# Nanobody variants against a bacterial damage-inducible protein

The target is a bacterial damage-inducible protein, or possibly one domain of it: MLQPVYRKKFTKDYKRMQKRGKNIKKLKTIVSTLVKGKSLDRKFLDHTLKGEYSDCRECHIEPDWLLVYMIKNPHIIFIRTGSHADLFKKI

The starting design is a 117-residue nanobody: QWQLVESGGGLVQAGGSLRLSCTASGFMFSVLVLGWYRQTAGNEREWVAFINVDGRTNYADSVKGRFTISRDNAKNTVYLQMNSLKPEDTAVYYCAAADLEELRNSWGQGTPVTVSS

The predicted pose of the binder on its target:
């Protein structure tokens, strides 16, 4: 079981996705799995990132709904969530 | 709406003990992962300890064996028992809550601890 850390921008991000009509329960289910230290189902396409987000992982809640997080034992840090455009066009 | 309120800080001589308390209101306490952080001037907050919803604990190497975190769910309170205090433990200590339902972190205002040589 990891200690979750929710960055402020992550909290703003998921509230934005909720306002867009996304099902936040999908996000909470994935977050719960990760906090328990368990692997995600293959369909979520969990993988490492490069560049600016090195040391981070990304998974796909939906095809264009991403979750960016980092594991620094004993912490798990939730960094960003949103569309590809939300996360990678506005650096 | 919600609050974390720390108490128990103060001035203590090296080798002494202090017990910090943090009372949470406006939360569902049973879904909180609770922790203590500390901060010295000009530095980022440093993690000290956390206690999970199931009571499992973890400690930074610098405090392991000297500090004990505990929780009393009936009182909505988390504690940090600090023994064998050193001058390098001098900091402002912050209570923190990671909410597993609201997916956010909350912080207290901090309680200063000074350990004199």
């Amino acid at each position: 079981m990891l200690q979750p850390v929710y960055r402020k921008k992550f909290t703003k991000d998921y509230k934005r996705m909720q306002k867009r009509g996304k099902n936040i329960k999908k996000l909470k289910t994935i977050v719960s799995t990760l906090v328990k230290g368990k692997s995600l189902d293959r369909k979520f396409l969990d993988h490492t990132l490069k560049g600016e987000y090195s040391d981070c992982r990304e998974c796909h809640i939906e095809p264009d709904w991403l979750l960016v997080y980092m594991i620094k034992n004993p912490h798990i840090i939730f960094i960003r969530t949103g569309s590809h455009a939300d996360l990678f066009k506005k650096i | 709406q919600w609050q974390l309120v720390e108490s128990g800080g103060g001035l203590v001589q090296a080798g002494g003990s202090l017990r910090l308390s943090c009372t949470a209101s406006g939360f569902m306490f049973s879904v909180l992962v609770l922790g203590w952080y500390r901060q010295t001037a000009g530095n980022e907050r440093e993690w000290v300890a956390f206690i999970n919803v199931d009571g499992r604990t973890n400690y930074a190497d610098s405090v392991k064996g000297r500090f004990t975190i505990s929780r009393d769910n009936a009182k909505n309170t988390v504690y940090l028992q600090m023994n064998s205090l050193k001058p390098e433990d001098t900091a402002v200590y912050y209570c923190a809550a990671a909410d597993l339902e609201e997916l956010r972190n909350s912080w207290g205002q901090g309680t200063p601890v000074t350990v004199s040589s």

All structures and binding effects described here come from computational prediction, not measurement. Numbering is sequential along each chain and follows no antibody scheme.

In the binder's CDR3, Ala98 rests on target Pro4, Asp99 and Asn105 hydrogen-bond to target Tyr6, and Leu103 lies among target Tyr6, Tyr14 and Lys28. Val33 of CDR1 also meets target Pro4. In CDR2, Phe50, Asn52 and Asn58 touch target Gln3, Met1 and Pro74 respectively, while framework Trp47 covers target Pro74 and His75.

Design 1. N105L replaces an asparagine that lies against target Val5 and Tyr6 and hydrogen-bonds to the latter's backbone. For this binder, the mutation is predicted to hinder binding greatly. No reliable pose emerges, plausibly because leucine's side chain cannot hydrogen-bond to the target strand.

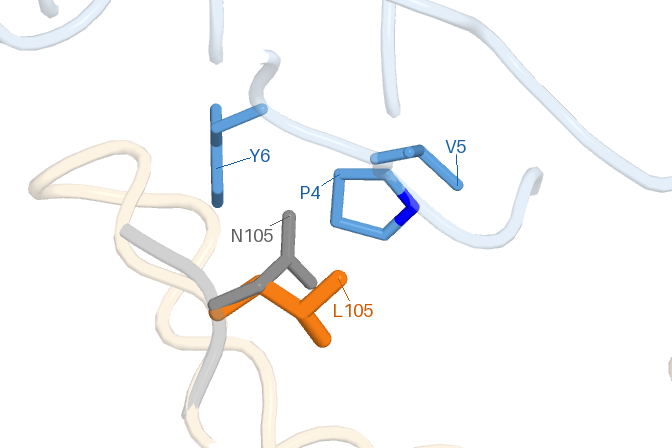
N105L overlaid on the earlier pose, with the old side chain gray, the new one orange, and target Pro4, Val5 and Tyr6 blue. Here and below, any dashes link polar atoms that lie close in one sampled model; only those that persist from model to model count as bonds in the text.

Design 2. R104E changes an arginine that grazes target Tyr6 and Thr11, while N105W replaces the same strand-binding asparagine. Here is the call for the pair: predicted binding is far down. The binder cannot be placed with confidence, and either the reversed charge or the bulky indole could be responsible.

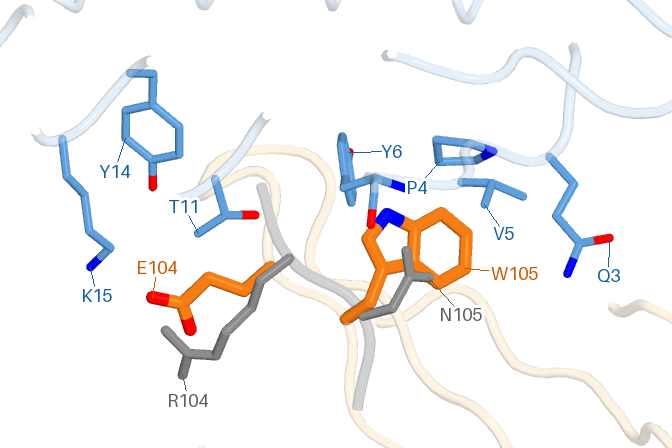
R104E and N105W overlaid on the earlier pose near target Val5, Tyr6 and Thr11.

Design 3. N105D turns the amide beside target Val5 and Tyr6 into a carboxylate. With it in place, the target is expected to be engaged about as well as by the running best, which remains the start. Aspartate keeps the packing and the hydrogen bond, suggesting that a short acceptor matters more here than charge.

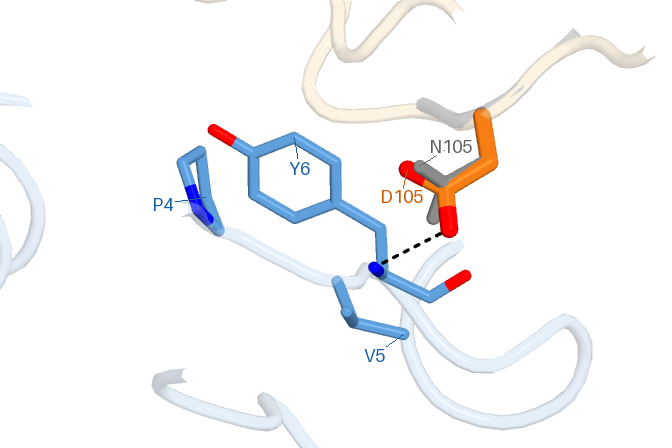
N105D beside target Pro4, Val5 and Tyr6.

Design 4. A98R puts a long, charged side chain where a methyl group meets target Pro4. For this binder, the mutation severely hinders modelled binding. No dependable pose results; there is probably too little room for arginine.

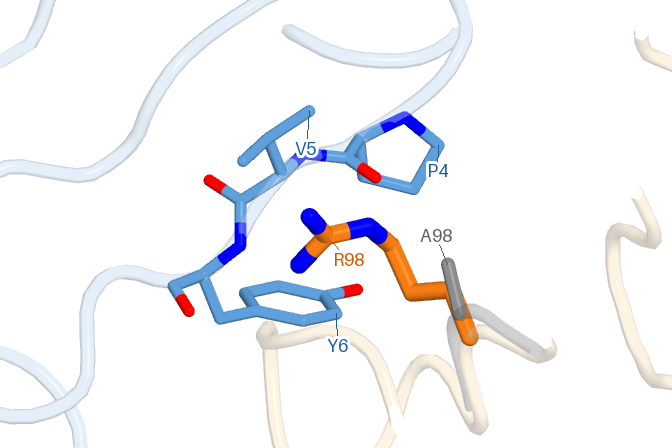
A98R overlaid on the earlier pose near target Pro4, Val5 and Tyr6.

Design 5. N105M exchanges the asparagine bonded to target Tyr6 for flexible methionine. The call here is that predicted binding is sharply down. The pose is uncertain, as with leucine, so flexibility apparently cannot replace a short polar group.

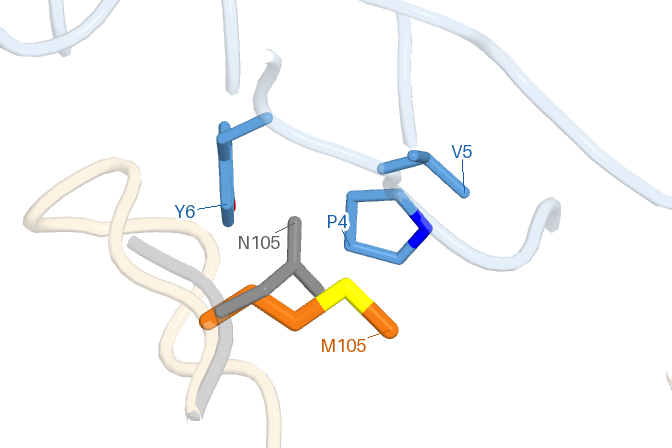
N105M overlaid on the earlier pose near target Pro4, Val5 and Tyr6.

Design 6. N58I alters the contact with target Pro74, and L103Y enlarges the leucine among target Tyr6, Tyr14 and Lys28. With both in place, the target is predicted to be engaged better than by the running best, and both carry forward. Tyr103 additionally reaches target Phe10, Leu27 and Val31, whereas Ile58 only brushes target Met1, Gln3 and Pro74. Binder Phe50 gains contact with target His75, and binder Asn105 a hydrogen bond to target Pro4's backbone. This design alone cannot assign the credit.

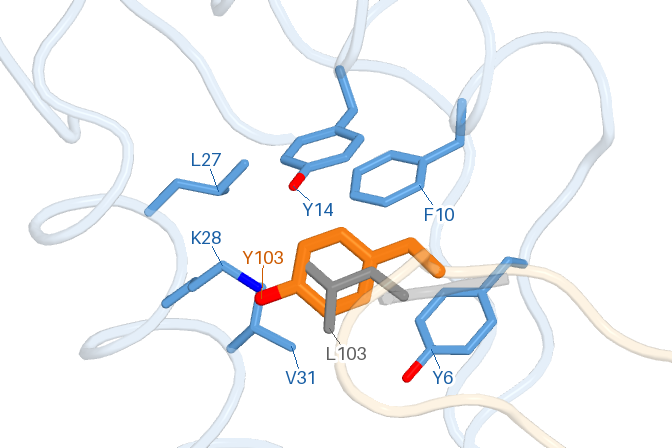
L103Y among target Tyr6, Phe10, Tyr14, Leu27, Lys28 and Val31.

Design 7. R104E, now alone, reverses a positive charge near target Lys15. For this binder, it is computed to hinder binding greatly. No trustworthy pose is found. Relieving repulsion looks attractive on paper, and the contacts do not explain the loss.

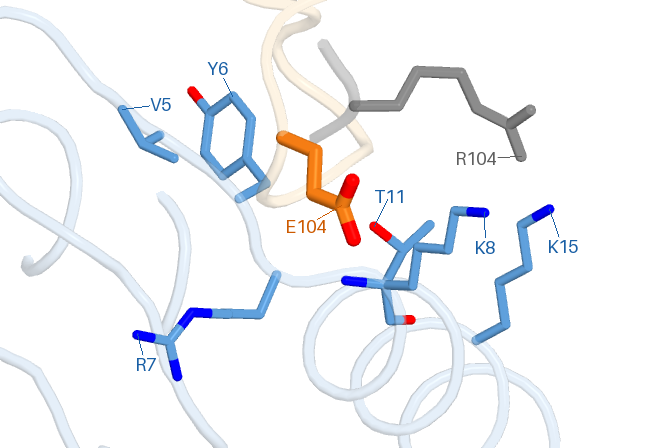
R104E overlaid on the earlier pose near target Tyr6, Thr11 and Lys15.

Design 8. Y103L restores leucine where tyrosine spans target Tyr6 and the neighboring helices. Here is the call: predicted binding is up, making this the running best. Leu103 touches target Tyr6, Tyr14, Leu27 and Lys28, while binder Asp99 regains its bond to target Tyr6 and binder Leu100 meets target Val35. The smaller residue may let CDR3 settle better. Only N58I now differs from the start, so it earns the net gain, though its contacts offer no clear reason.

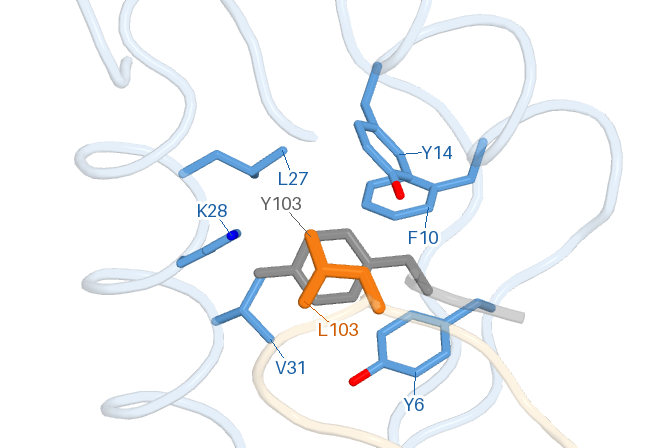
Y103L among target Tyr6, Phe10, Tyr14, Leu27, Lys28 and Val31.

Design 9. D99L and N105L replace two residues hydrogen-bonded to target Tyr6, the second also to target Pro4. With these leucines in place, modelled engagement is far worse than for the running best. No convincing pose remains. N105L was damaging alone, so the share due to D99L is unknown.

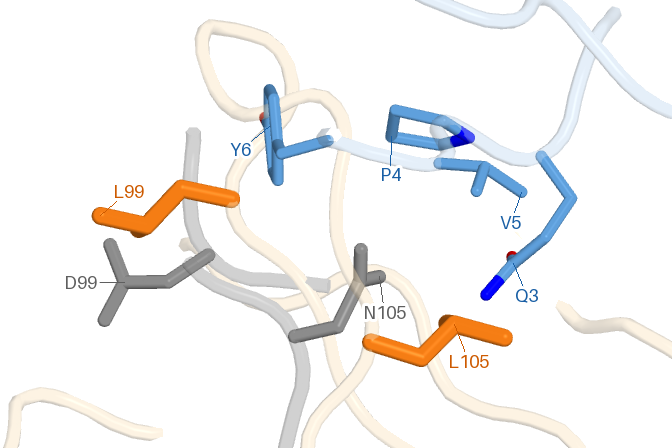
D99L and N105L overlaid on the earlier pose near target Gln3 through Tyr6.

Design 10. F50Q removes a ring lying against target Gln3, Pro74 and His75. For this binder, the mutation is expected to hinder binding severely. Gln50 hydrogen-bonds to target Gln3, but despite some other gains, binder Ile58, Asp99 and Leu100 lose their respective interactions with target Pro74, Tyr6 and Val35. Those losses may outweigh the new bond.

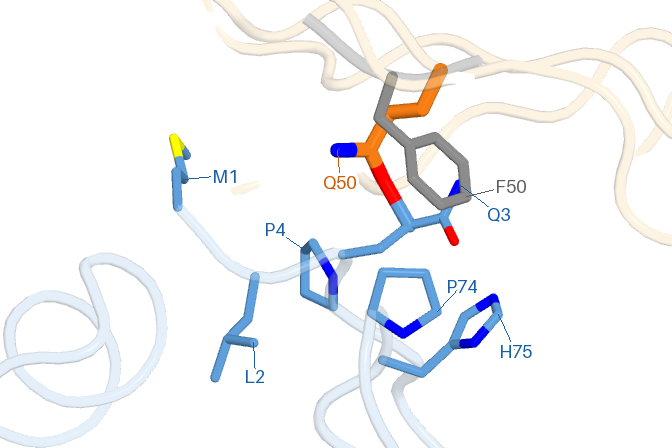
F50Q near target Gln3, Pro74 and His75.

Design 11. F50S shrinks that same phenylalanine, and N52G removes a side chain resting on target Met1. The call for this pair is that computed binding is up, and both join the running best. Ser50 touches and hydrogen-bonds to target Gln3, while Gly52 scarcely reaches target Met1. Binder Ile58 leaves target Pro74, and binder Asn105 loses its bond to target Pro4. Smaller residues may accommodate the target's N-terminus better, but neither mutation is tested alone.

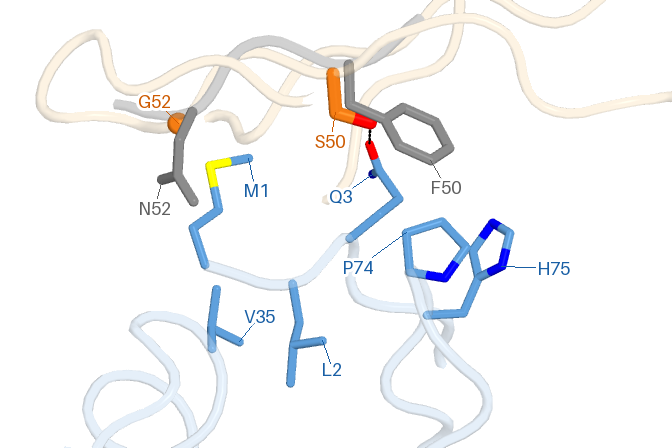
F50S and N52G near target Met1, Gln3, Pro74 and His75.

Design 12. D99M replaces the aspartate that shares a backbone hydrogen bond with target Tyr6. With methionine in place, the target is predicted to be engaged far worse than by the running best. The binder finds no reliable placement. Perhaps aspartate helps shape CDR3, which the contacts alone cannot establish.

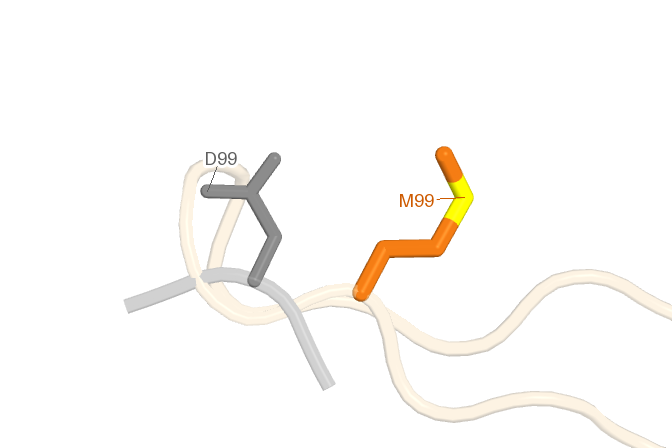
A close-up of the binder's D99M mutation.

Design 13. V33W enlarges the valine on target Pro4, and R104V shortens an arginine that skims target Tyr6. For this binder, the pair greatly hinders predicted binding. Trp33 spreads over target Met1 through Pro4 and Val35, while Val104 remains peripheral. Binder Ser50 and Glu101 lose their packing against target Gln3 and Lys28 respectively. The indole may act as a wedge, or the arginine may be missed.

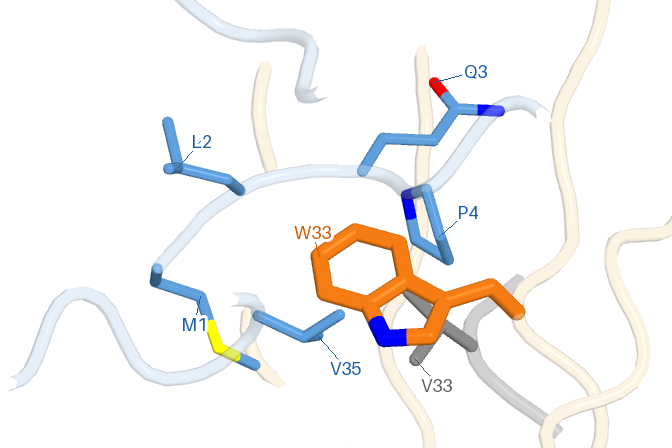
V33W near target Met1, Leu2, Gln3, Pro4 and Val35.

Design 14. T57K changes a residue with no lasting target contact, and L100I reshapes the leucine on target Val35. Here is the call: modelled binding is down. Lys57 finds no steady partner, Ile100 only grazes target Tyr6 and Lys28, and binder Glu101 stops packing against target Lys28. Branching nearer the backbone may fit poorly, although T57K could contribute.

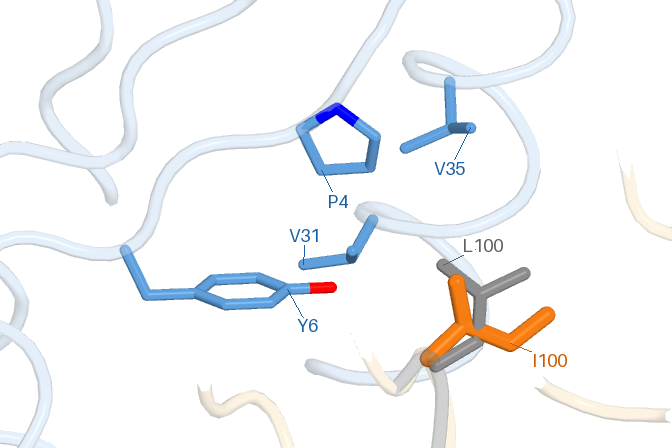
L100I near target Pro4, Tyr6, Val31 and Val35.

Design 15. S50K replaces the serine bonded to target Gln3. With lysine in place, expected engagement is much poorer than for the running best. Lys50 bonds to the backbone of target Met1 and lies along target Leu2 and Gln3, but the bond to Gln3 disappears, as does binder Glu101's packing against target Lys28. Like glutamine, lysine may be too long here.

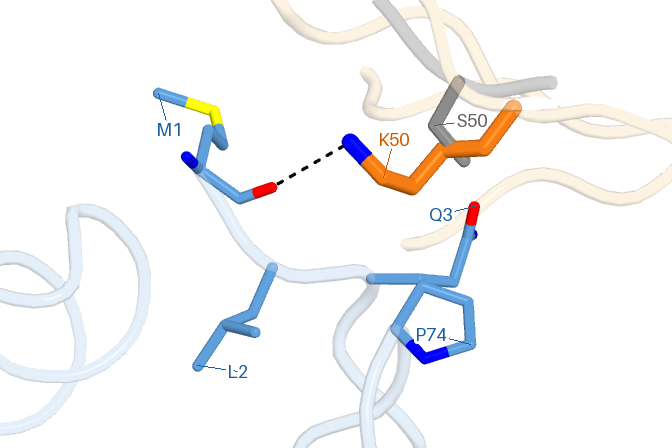
S50K near target Met1, Leu2, Gln3 and Pro74.

Design 16. I58L alters the residue now on target Met1, and N105Y replaces the asparagine bonded to target Tyr6. For this binder, the two are predicted to hinder binding severely. The pose is unresolved. Earlier results at binder position 105 make tyrosine the likelier cause, without clearing I58L.

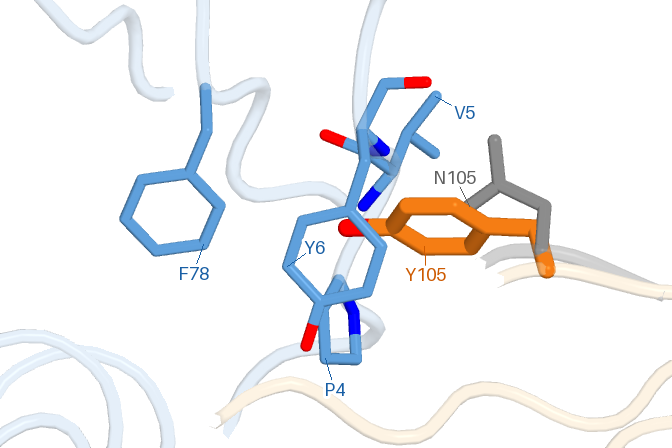
N105Y overlaid on the earlier pose near target Pro4, Val5, Tyr6 and Phe78.

Design 17. D99G strips the side chain from the aspartate with a backbone bond to target Tyr6. The call is that predicted binding is far down. Gly99 makes a backbone-to-backbone hydrogen bond with target Tyr6, yet the binder sits differently. Together with D99M, this suggests that aspartate helps organize the loop.

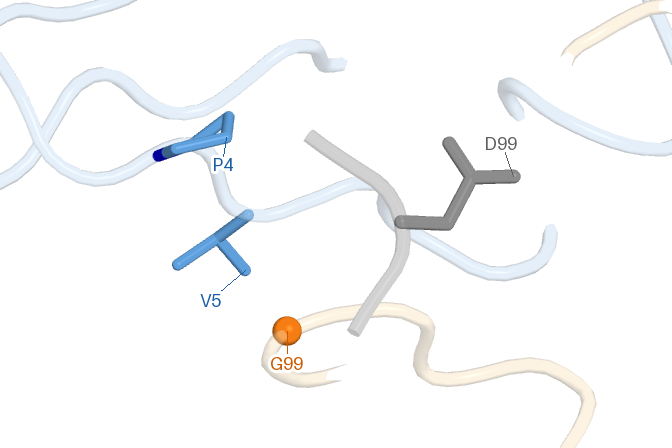
D99G near target Pro4 and Val5, with the old binder overlaid on the new pose.

The overall best is design 11, which carries F50S, N52G and N58I and is predicted to bind far better than the start, with a confidently modelled interface: QWQLVESGGGLVQAGGSLRLSCTASGFMFSVLVLGWYRQTAGNEREWVASIGVDGRTIYADSVKGRFTISRDNAKNTVYLQMNSLKPEDTAVYYCAAADLEELRNSWGQGTPVTVSS

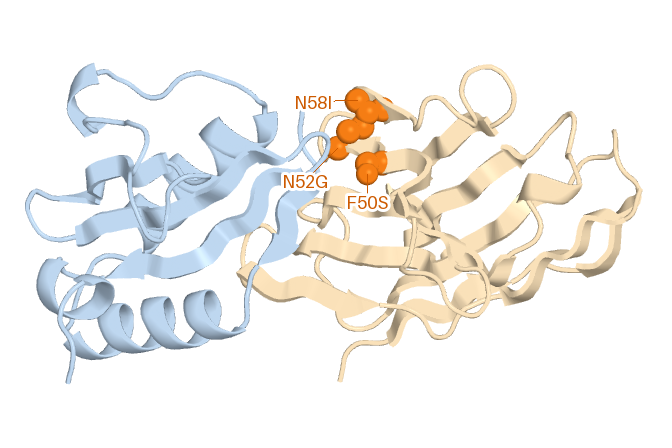
The final complex, with the target pale blue, the binder pale orange and side chains that differ from the start as orange spheres.

The predictions favor a binder whose CDR3 holds both the target's Gln3–Tyr6 strand and the adjacent helices. Along the strand, they prefer small Ala98, aspartate at 99, and a short hydrogen-bond acceptor, asparagine or aspartate, at 105. Toward the helices, they favor Leu100 on target Val35 and Leu103 among target Tyr6, Phe10, Tyr14, Leu27 and Lys28. Binder Glu101 forms a salt bridge with target Lys28, and binder Glu102 a backbone hydrogen bond with target Tyr14, though neither is varied.

Elsewhere, the favored binder sets Val33 on target Pro4, Ile58 and Arg56 on target Met1, and compact Ser50, paired with Gly52, at target Gln3. Framework Tyr37 and Trp47 hold the target's Pro74–His75 loop. The predictions argue against hydrophobic or aromatic residues at binder position 105, arginine at 98, methionine or glycine at 99, glutamate at 104, and long polar side chains at 50. They also caution against adding bulk merely to touch more of the target, since leucine outperforms the farther-reaching tyrosine at 103.